# Mutations in a minibinder designed against an Azospirillum HigA2-like protein

The target was a HigA2-like helix-turn-helix domain-containing protein from Azospirillum, possibly a single domain of it. The binder was a helical miniprotein of 87 residues.

Target sequence: METFEAVGDPGLLHQKNALAGWIALIAEDRGLGAEEIAPIAEIDRELAAAILGGTVMGVPLSVLDRTLRTLENRPH

Starting binder sequence: MSEEALRRVIELMRRAREAINDPDEVRRIVREIREVFMGELRRISEAGDPGLERELDEVSRLAPEAFAALKEILKESRERARRAAAA

Predicted starting complex, target first:
């Protein structure tokens, strides 16, 4: 299901794509795949995989932001 | 991207390379670089229509180059820390 936040806003899509890129950067630095990210960020594995794959148009910006902050705030 | 933001990113990249032997410092600098990029995307999105697409395209074009450089810096920093711990 898509959120209203993604519809018709090119600036929003660019922010989502950038957040996905930063999440992927942290994930690679820490050796985390979707299986490890899902419980950390409290999202399902398929969503974590979509984020790491860059398919984020339907993902709420708040979910991407929370995922990033949660990964950054955890010790590794 | 504003001239000031670009200059800031370039300076932060230099500082990350200087801190290459301190992985925690490199990670802190990477976070600062992210904050500059995300701040610019938010500013452009909030500023309105003239030049919006061009500025968004510019930041989107620069982001992959920055990600690639940061990935290499982070990788090198981890490698150096591992070698130091093994010695």
């Amino acid at each position: 299901m898509e959120t209203f936040e993604a519809v018709g806003d090119p600036g929003l899509l660019h922010q989502k794509n950038a957040l996905a890129g930063w999440i992927a950067l942290i994930a690679e630095d820490r050796g985390l795949g979707a299986e490890e990210i899902a419980p950390i960020a409290e999202i399902d594995r398929e969503l974590a995989a979509a984020i790491l794959g860059g398919t984020v148009m339907g993902v709420p910006l708040s979910v991407l932001d929370r995922t990033l902050r949660t990964l950054e705030n955890r010790p590794h | 991207m504003s001239e000031e933001a670009l200059r800031r990113v370039i300076e932060l990249m230099r500082r990350a390379r200087e801190a290459i032997n301190d992985p925690d410092e490199v990670r802190r600098i990477v976070r600062e670089i992210r904050e500059v990029f995300m701040g610019e995307l938010r500013r452009i999105s909030e500023a309105g229509d003239p030049g919006l697409e061009r500025e968004l395209d510019e930041v989107s074009r620069l982001a992959p180059e920055a990600f690639a450089a940061l990935k290499e810096i982070l990788k090198e920093s981890r490698e150096r820390a591992r070698r130091a711990a093994a010695a």

The site was a largely helical face of the target. It ran from Pro10, Gly11, His14 and Gln15, across a hydrophobic patch around Trp22, to Glu28, Asp29 and Glu72. The binder met it with its second and third helices. All structures and binding effects described here were computed, and none was measured.

Each mutant was built on and compared with the current lead, initially the starting design. Mutated positions always belong to the binder.

## The second helix and its surroundings

With valine in place of Arg42, predicted affinity decreased. Both side chains only grazed target Gln15, so the contacts did not explain the loss.

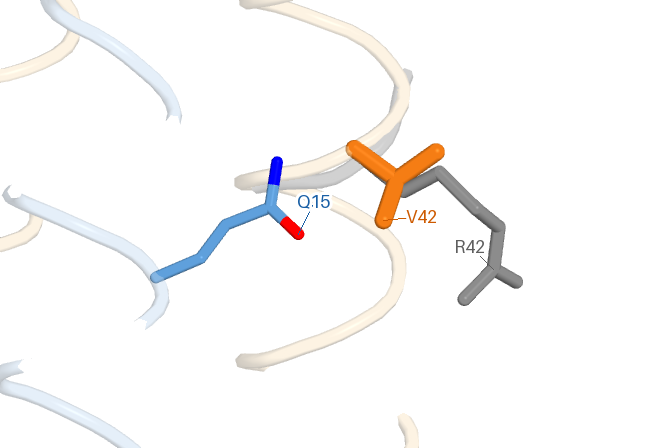
Valine replaces Arg42 near target Gln15, with the old side chain in gray, the new one in orange and target residues in blue. The close-ups each come from a single predicted structure, whose polar contacts are dashed; the text goes by what most predictions agree on, which may be fewer bonds.

The next mutant combined lysine in place of Arg31, tyrosine in place of Arg42, tyrosine in place of Leu70 and histidine in place of Arg78. It was predicted to be very harmful, and no reliable complex emerged. Arg31 had rested against target Glu72, Leu70 against target Trp22 and Leu25, and Arg78 had paired with target Asp29. Crowding at position 70 or a lost charge pair could have contributed, but neither was tested alone.

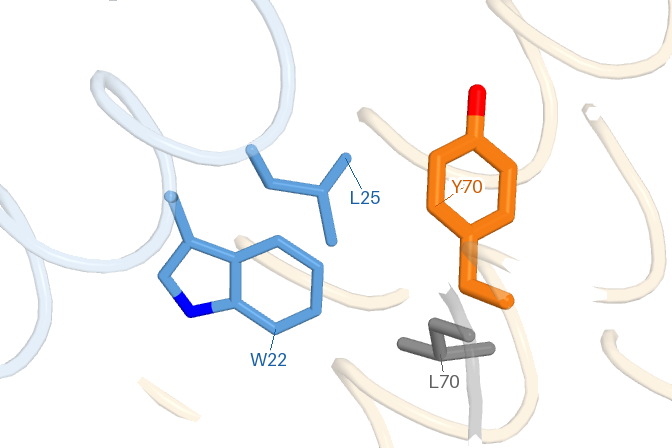
Tyrosine replaces Leu70 beside target Trp22 and Leu25.

Phenylalanine in place of Ile33 sharply decreased predicted affinity. Isoleucine had made only glancing contact with target Trp22, yet the mutant could not be placed on the target with confidence. The larger ring may have disturbed the binder's own packing.

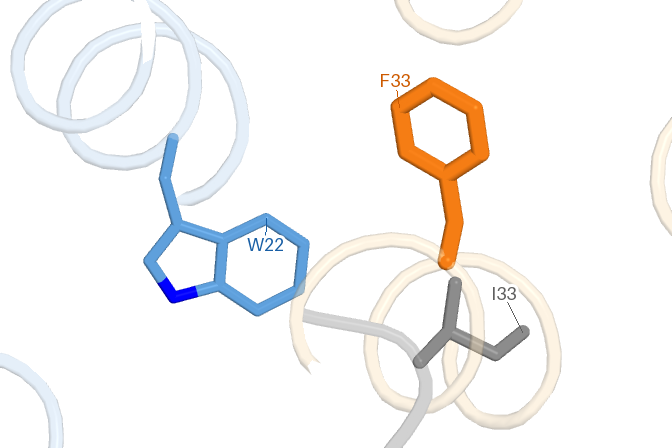
Phenylalanine replaces Ile33 near target Trp22.

Phenylalanine in place of Met38 was also predicted to be very harmful. Methionine had lain against target Gln15, Ala18 and Leu19, whereas the ring left Gln15 for Trp22. Binder Val30 gained contact with that tryptophan, but binder Phe37 lost it, and binder Leu41 parted from target His14. A flexible chain apparently fitted here better than a rigid ring.

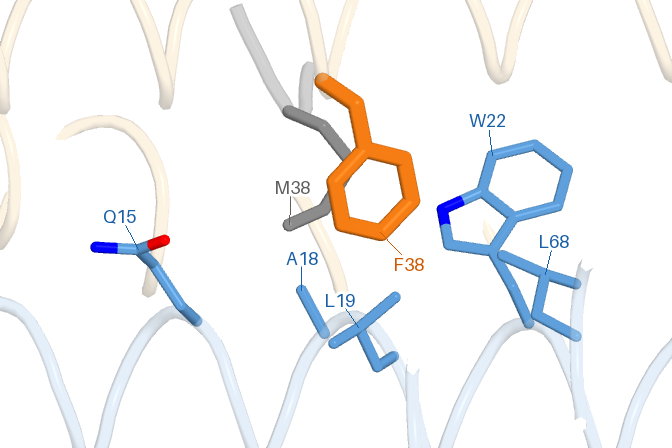
Phenylalanine replaces Met38 among target Gln15, Ala18, Leu19, Trp22 and Leu68.

Predicted affinity decreased with alanine in place of Arg31. Arginine had lain against target Glu72, while alanine made no lasting contact, suggesting that length and positive charge were useful at this acidic edge.

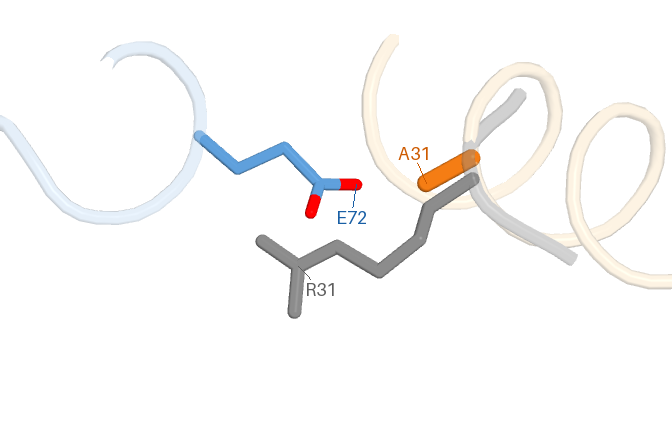
Alanine replaces Arg31 opposite target Glu72.

Serine in place of Arg34, threonine in place of Phe37, arginine in place of Leu74 and glutamine in place of Arg78 together caused a large decrease in predicted affinity. The binding mode became uncertain. Arg34 and Phe37 had covered target Trp22, Leu74 had touched target Leu25 and Asp29, and the arginines had formed salt bridges to target Glu72 and Asp29. Hydrophobic cover and charge pairing were probably both compromised.

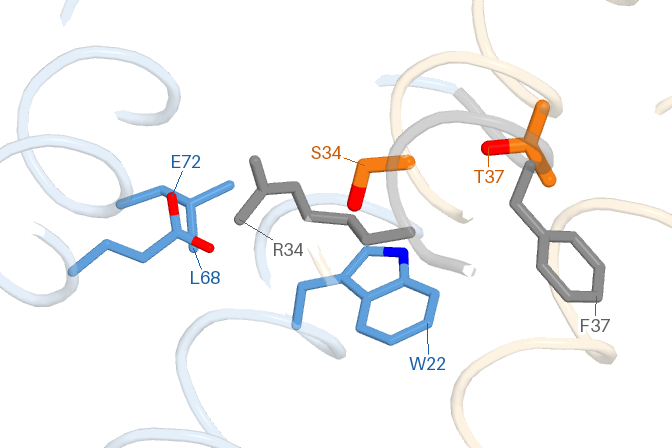
Serine and threonine replace Arg34 and Phe37 near target Trp22, Leu68 and Glu72, with the mutant laid onto the earlier design's pose.

## The region around target His14

Glutamate in place of Arg54 was predicted to be helpful, and this mutant became the current lead. Neither residue contacted the target consistently, but nearby binder Asp57 gained a hydrogen bond to target His14. The effect was presumably indirect, perhaps through altered local charge.

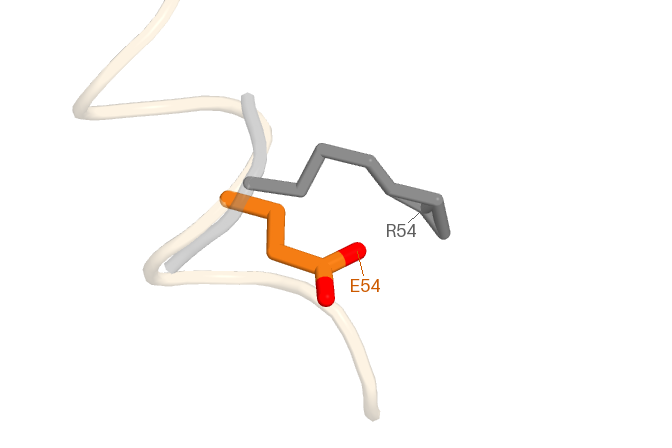
Glutamate replaces Arg54, with no target residue close enough to be drawn.

Arginine in place of Leu56 decreased predicted affinity. It kept leucine's contacts with target Pro10, Gly11 and His14 and added a hydrogen bond to the histidine. That bond may not have repaid the cost of partly burying a charge.

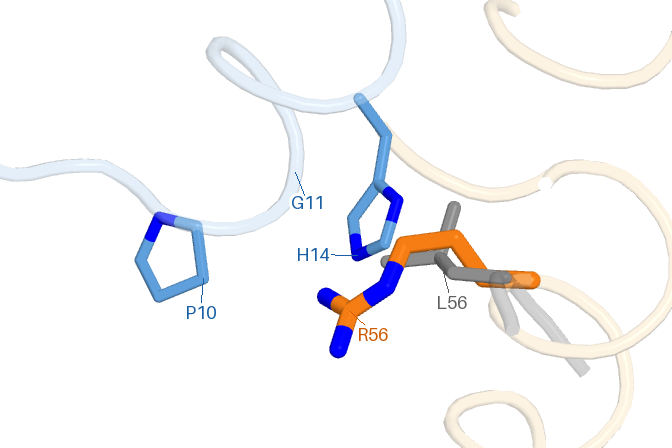
Arginine replaces Leu56 against target Pro10, Gly11 and His14.

## Target Trp22 and its flanks

A mutant carrying methionine in place of Arg34, leucine in place of Phe37, lysine in place of Asp57 and phenylalanine in place of Lys71 was predicted to be very harmful. It had no dependable binding mode. The mutations removed the charges that had paired with target Glu72 and Glu28, an aromatic partner of target Trp22, and the aspartate bonded to target His14. Their separate effects were unresolved.

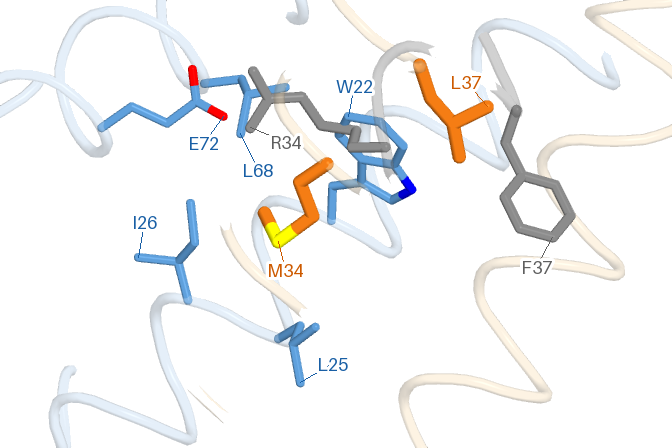
Methionine and leucine replace Arg34 and Phe37 near target Trp22, Leu25, Ile26, Leu68 and Glu72.

Predicted affinity increased with tryptophan in place of Phe37, and the mutation was carried forward. Both rings lay against target Trp22, where the broader indole may have given more cover. Binder Asp57 lost its hydrogen bond to target His14, so that bond appeared dispensable.

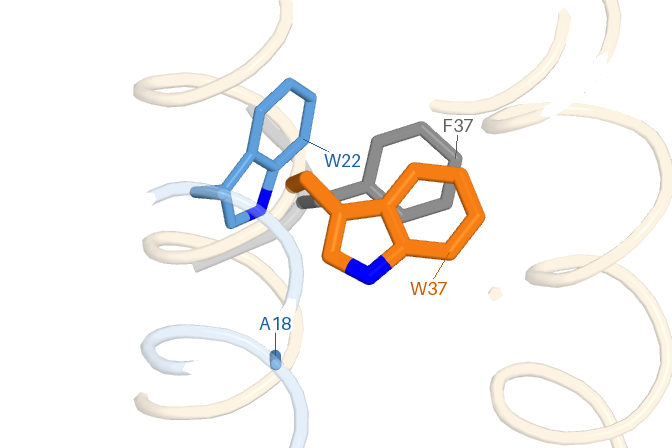
Tryptophan replaces Phe37 beside target Ala18 and Trp22.

Tryptophan in place of Arg34 was predicted to be very harmful, leaving the binder's placement unresolved. Arginine had pressed against target Trp22 and Leu68 while forming a salt bridge with target Glu72. A bulky, neutral ring could not supply that charge and may have crowded the patch.

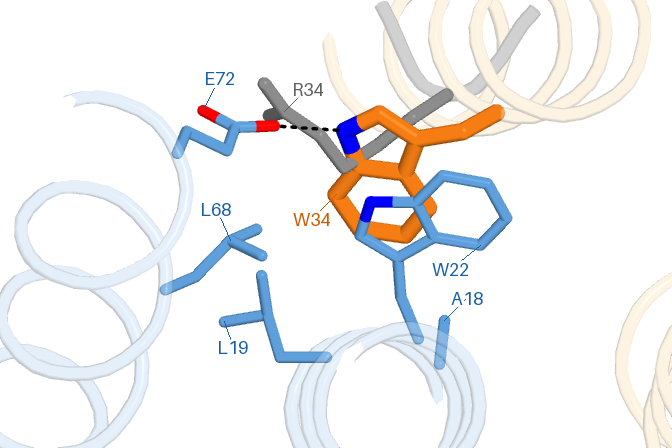
Tryptophan replaces Arg34 among target Ala18, Leu19, Trp22, Leu68 and Glu72.

Another mutant had arginine in place of Glu11, phenylalanine in place of Trp37, glutamate in place of Pro50 and glutamate in place of Asp57. Predicted affinity decreased steeply. Binder positions 11 and 50 stayed off the interface, Phe37 still met target Trp22, and Glu57 brushed target His14. Binder Ser45 lost its hydrogen bond to target Gln15, but these modest changes did not account for so large a drop.

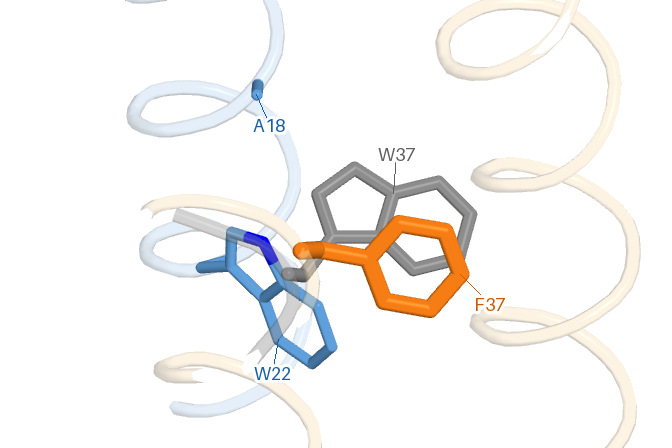
Phenylalanine replaces Trp37 beside target Ala18 and Trp22.

Arginine in place of Phe67 was predicted to be harmless, with no clear gain, and the current lead was retained. It touched target Gly21 and Trp22 as the ring had, probably through its long aliphatic stem, although binder Leu70 lost contact with target Leu25.

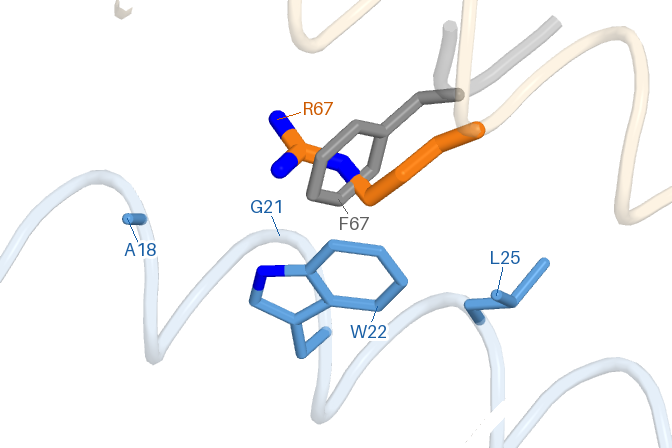
Arginine replaces Phe67 near target Ala18, Gly21, Trp22 and Leu25.

## The edges and center of the site

Leucine in place of Arg17, alanine in place of Ile20, alanine in place of Ser45 and arginine in place of Lys71 left predicted affinity essentially unchanged, and were not kept. Positions 17 and 20 made no persistent target contact, and Arg71 preserved the salt bridge to target Glu28. Ala45 still touched target Gly11 but gave up the hydrogen bond to target Gln15. Elsewhere, binder Ile33 settled against target Trp22 and binder Leu56 left target Gly11.

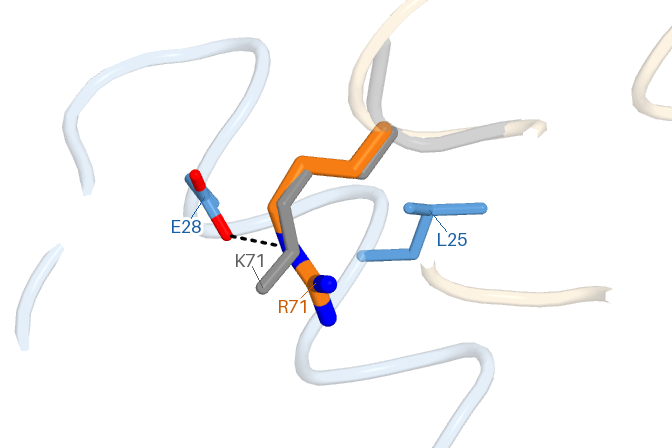
Arginine replaces Lys71 near target Leu25 and Glu28.

Combining proline in place of Arg34, alanine in place of Leu56, alanine in place of Ser60 and histidine in place of Arg78 greatly decreased predicted affinity. The binder shifted on the target. Pro34 touched target Trp22 and Leu25 without arginine's salt bridge, Ala60 met target His14 without serine's hydrogen bond, and Ala56 and His78 lost contact. Binder Arg31, Trp37 and Met38 also lost contacts, and new ones from binder Arg27, Val30 and Arg61 apparently did not compensate. Proline may additionally have distorted the helix.

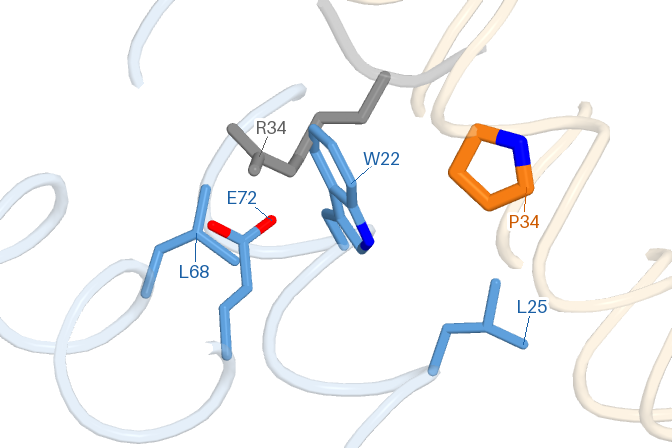
Proline replaces Arg34 near target Trp22, Leu25, Leu68 and Glu72.

Phenylalanine in place of Trp37, valine in place of Arg42, methionine in place of Leu52 and arginine in place of Phe67 were together predicted to be helpful, giving a new current lead. Met52 newly grazed target Pro10, while the other mutated positions kept their partners. Binder Ser45 lost its bond to target Gln15, and binder Leu70 left target Leu25. The contacts did not explain the gain. Earlier single mutants had favored tryptophan at 37 and arginine at 42, so context may have mattered, and Met52 was never tested alone.

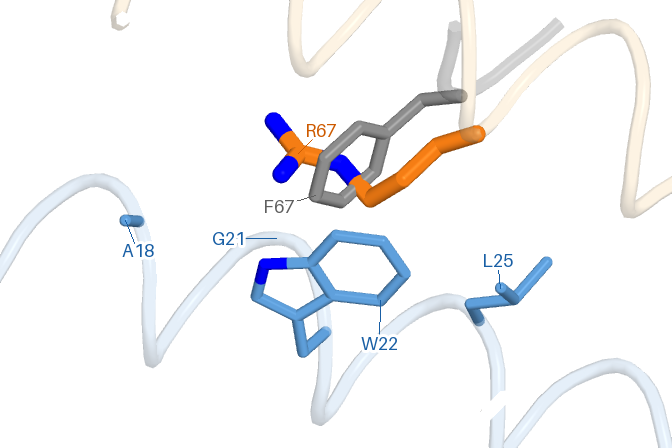
Arginine replaces Phe67 near target Ala18, Gly21, Trp22 and Leu25.

Aspartate in place of Asn21 was predicted to be harmless and was not adopted. Neither side chain at this loop position engaged the target.

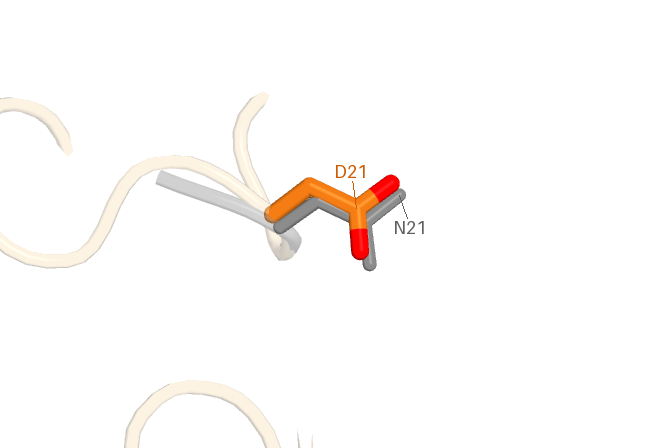
Aspartate replaces Asn21, with no target residue close enough to be drawn.

Predicted affinity held about level with threonine in place of Arg67, so the current lead stood. Threonine kept the contact with target Trp22 and exchanged target Gly21 for Leu25, suggesting that this position accepted quite different side chains.

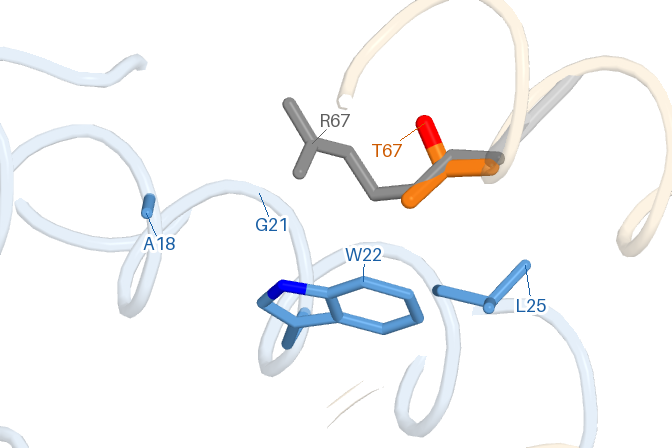
Threonine replaces Arg67 near target Ala18, Gly21, Trp22 and Leu25.

## The resulting interface

The best design carried valine in place of Arg42, methionine in place of Leu52, glutamate in place of Arg54 and arginine in place of Phe67. Its predicted affinity was far higher than at the start, and its interface was modelled with confidence.

Final binder sequence: MSEEALRRVIELMRRAREAINDPDEVRRIVREIREVFMGELVRISEAGDPGMEEELDEVSRLAPEARAALKEILKESRERARRAAAA

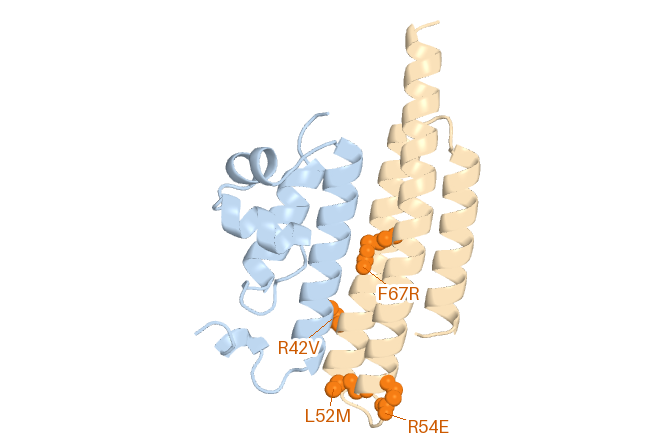
The final complex is shown with the target in pale blue, the binder in pale orange and side chains that differ from the start as orange spheres.

The predictions favored a closely fitted hydrophobic center. On the binder, this meant an aromatic residue at 37 and leucine at 70 against target Trp22, flexible methionine at 38, and leucine at 56 against target Pro10 and His14. Binder Leu41, Ser60 and Leu74 completed this surface, though none was tested alone. Position 67 accepted phenylalanine, arginine or threonine.

They also favored positive side chains facing the target's acidic rim: arginines at binder positions 31 and 34 for Glu72, lysine or arginine at 71 for Glu28, and arginines at 27 and 78 for Asp29. Single mutants supported this only at 31 and 34. The changes to avoid, by these predictions, were bulky rings at binder positions 33, 34 and 38, alanine at 31, and a positive charge at 56 in exchange for an extra hydrogen bond.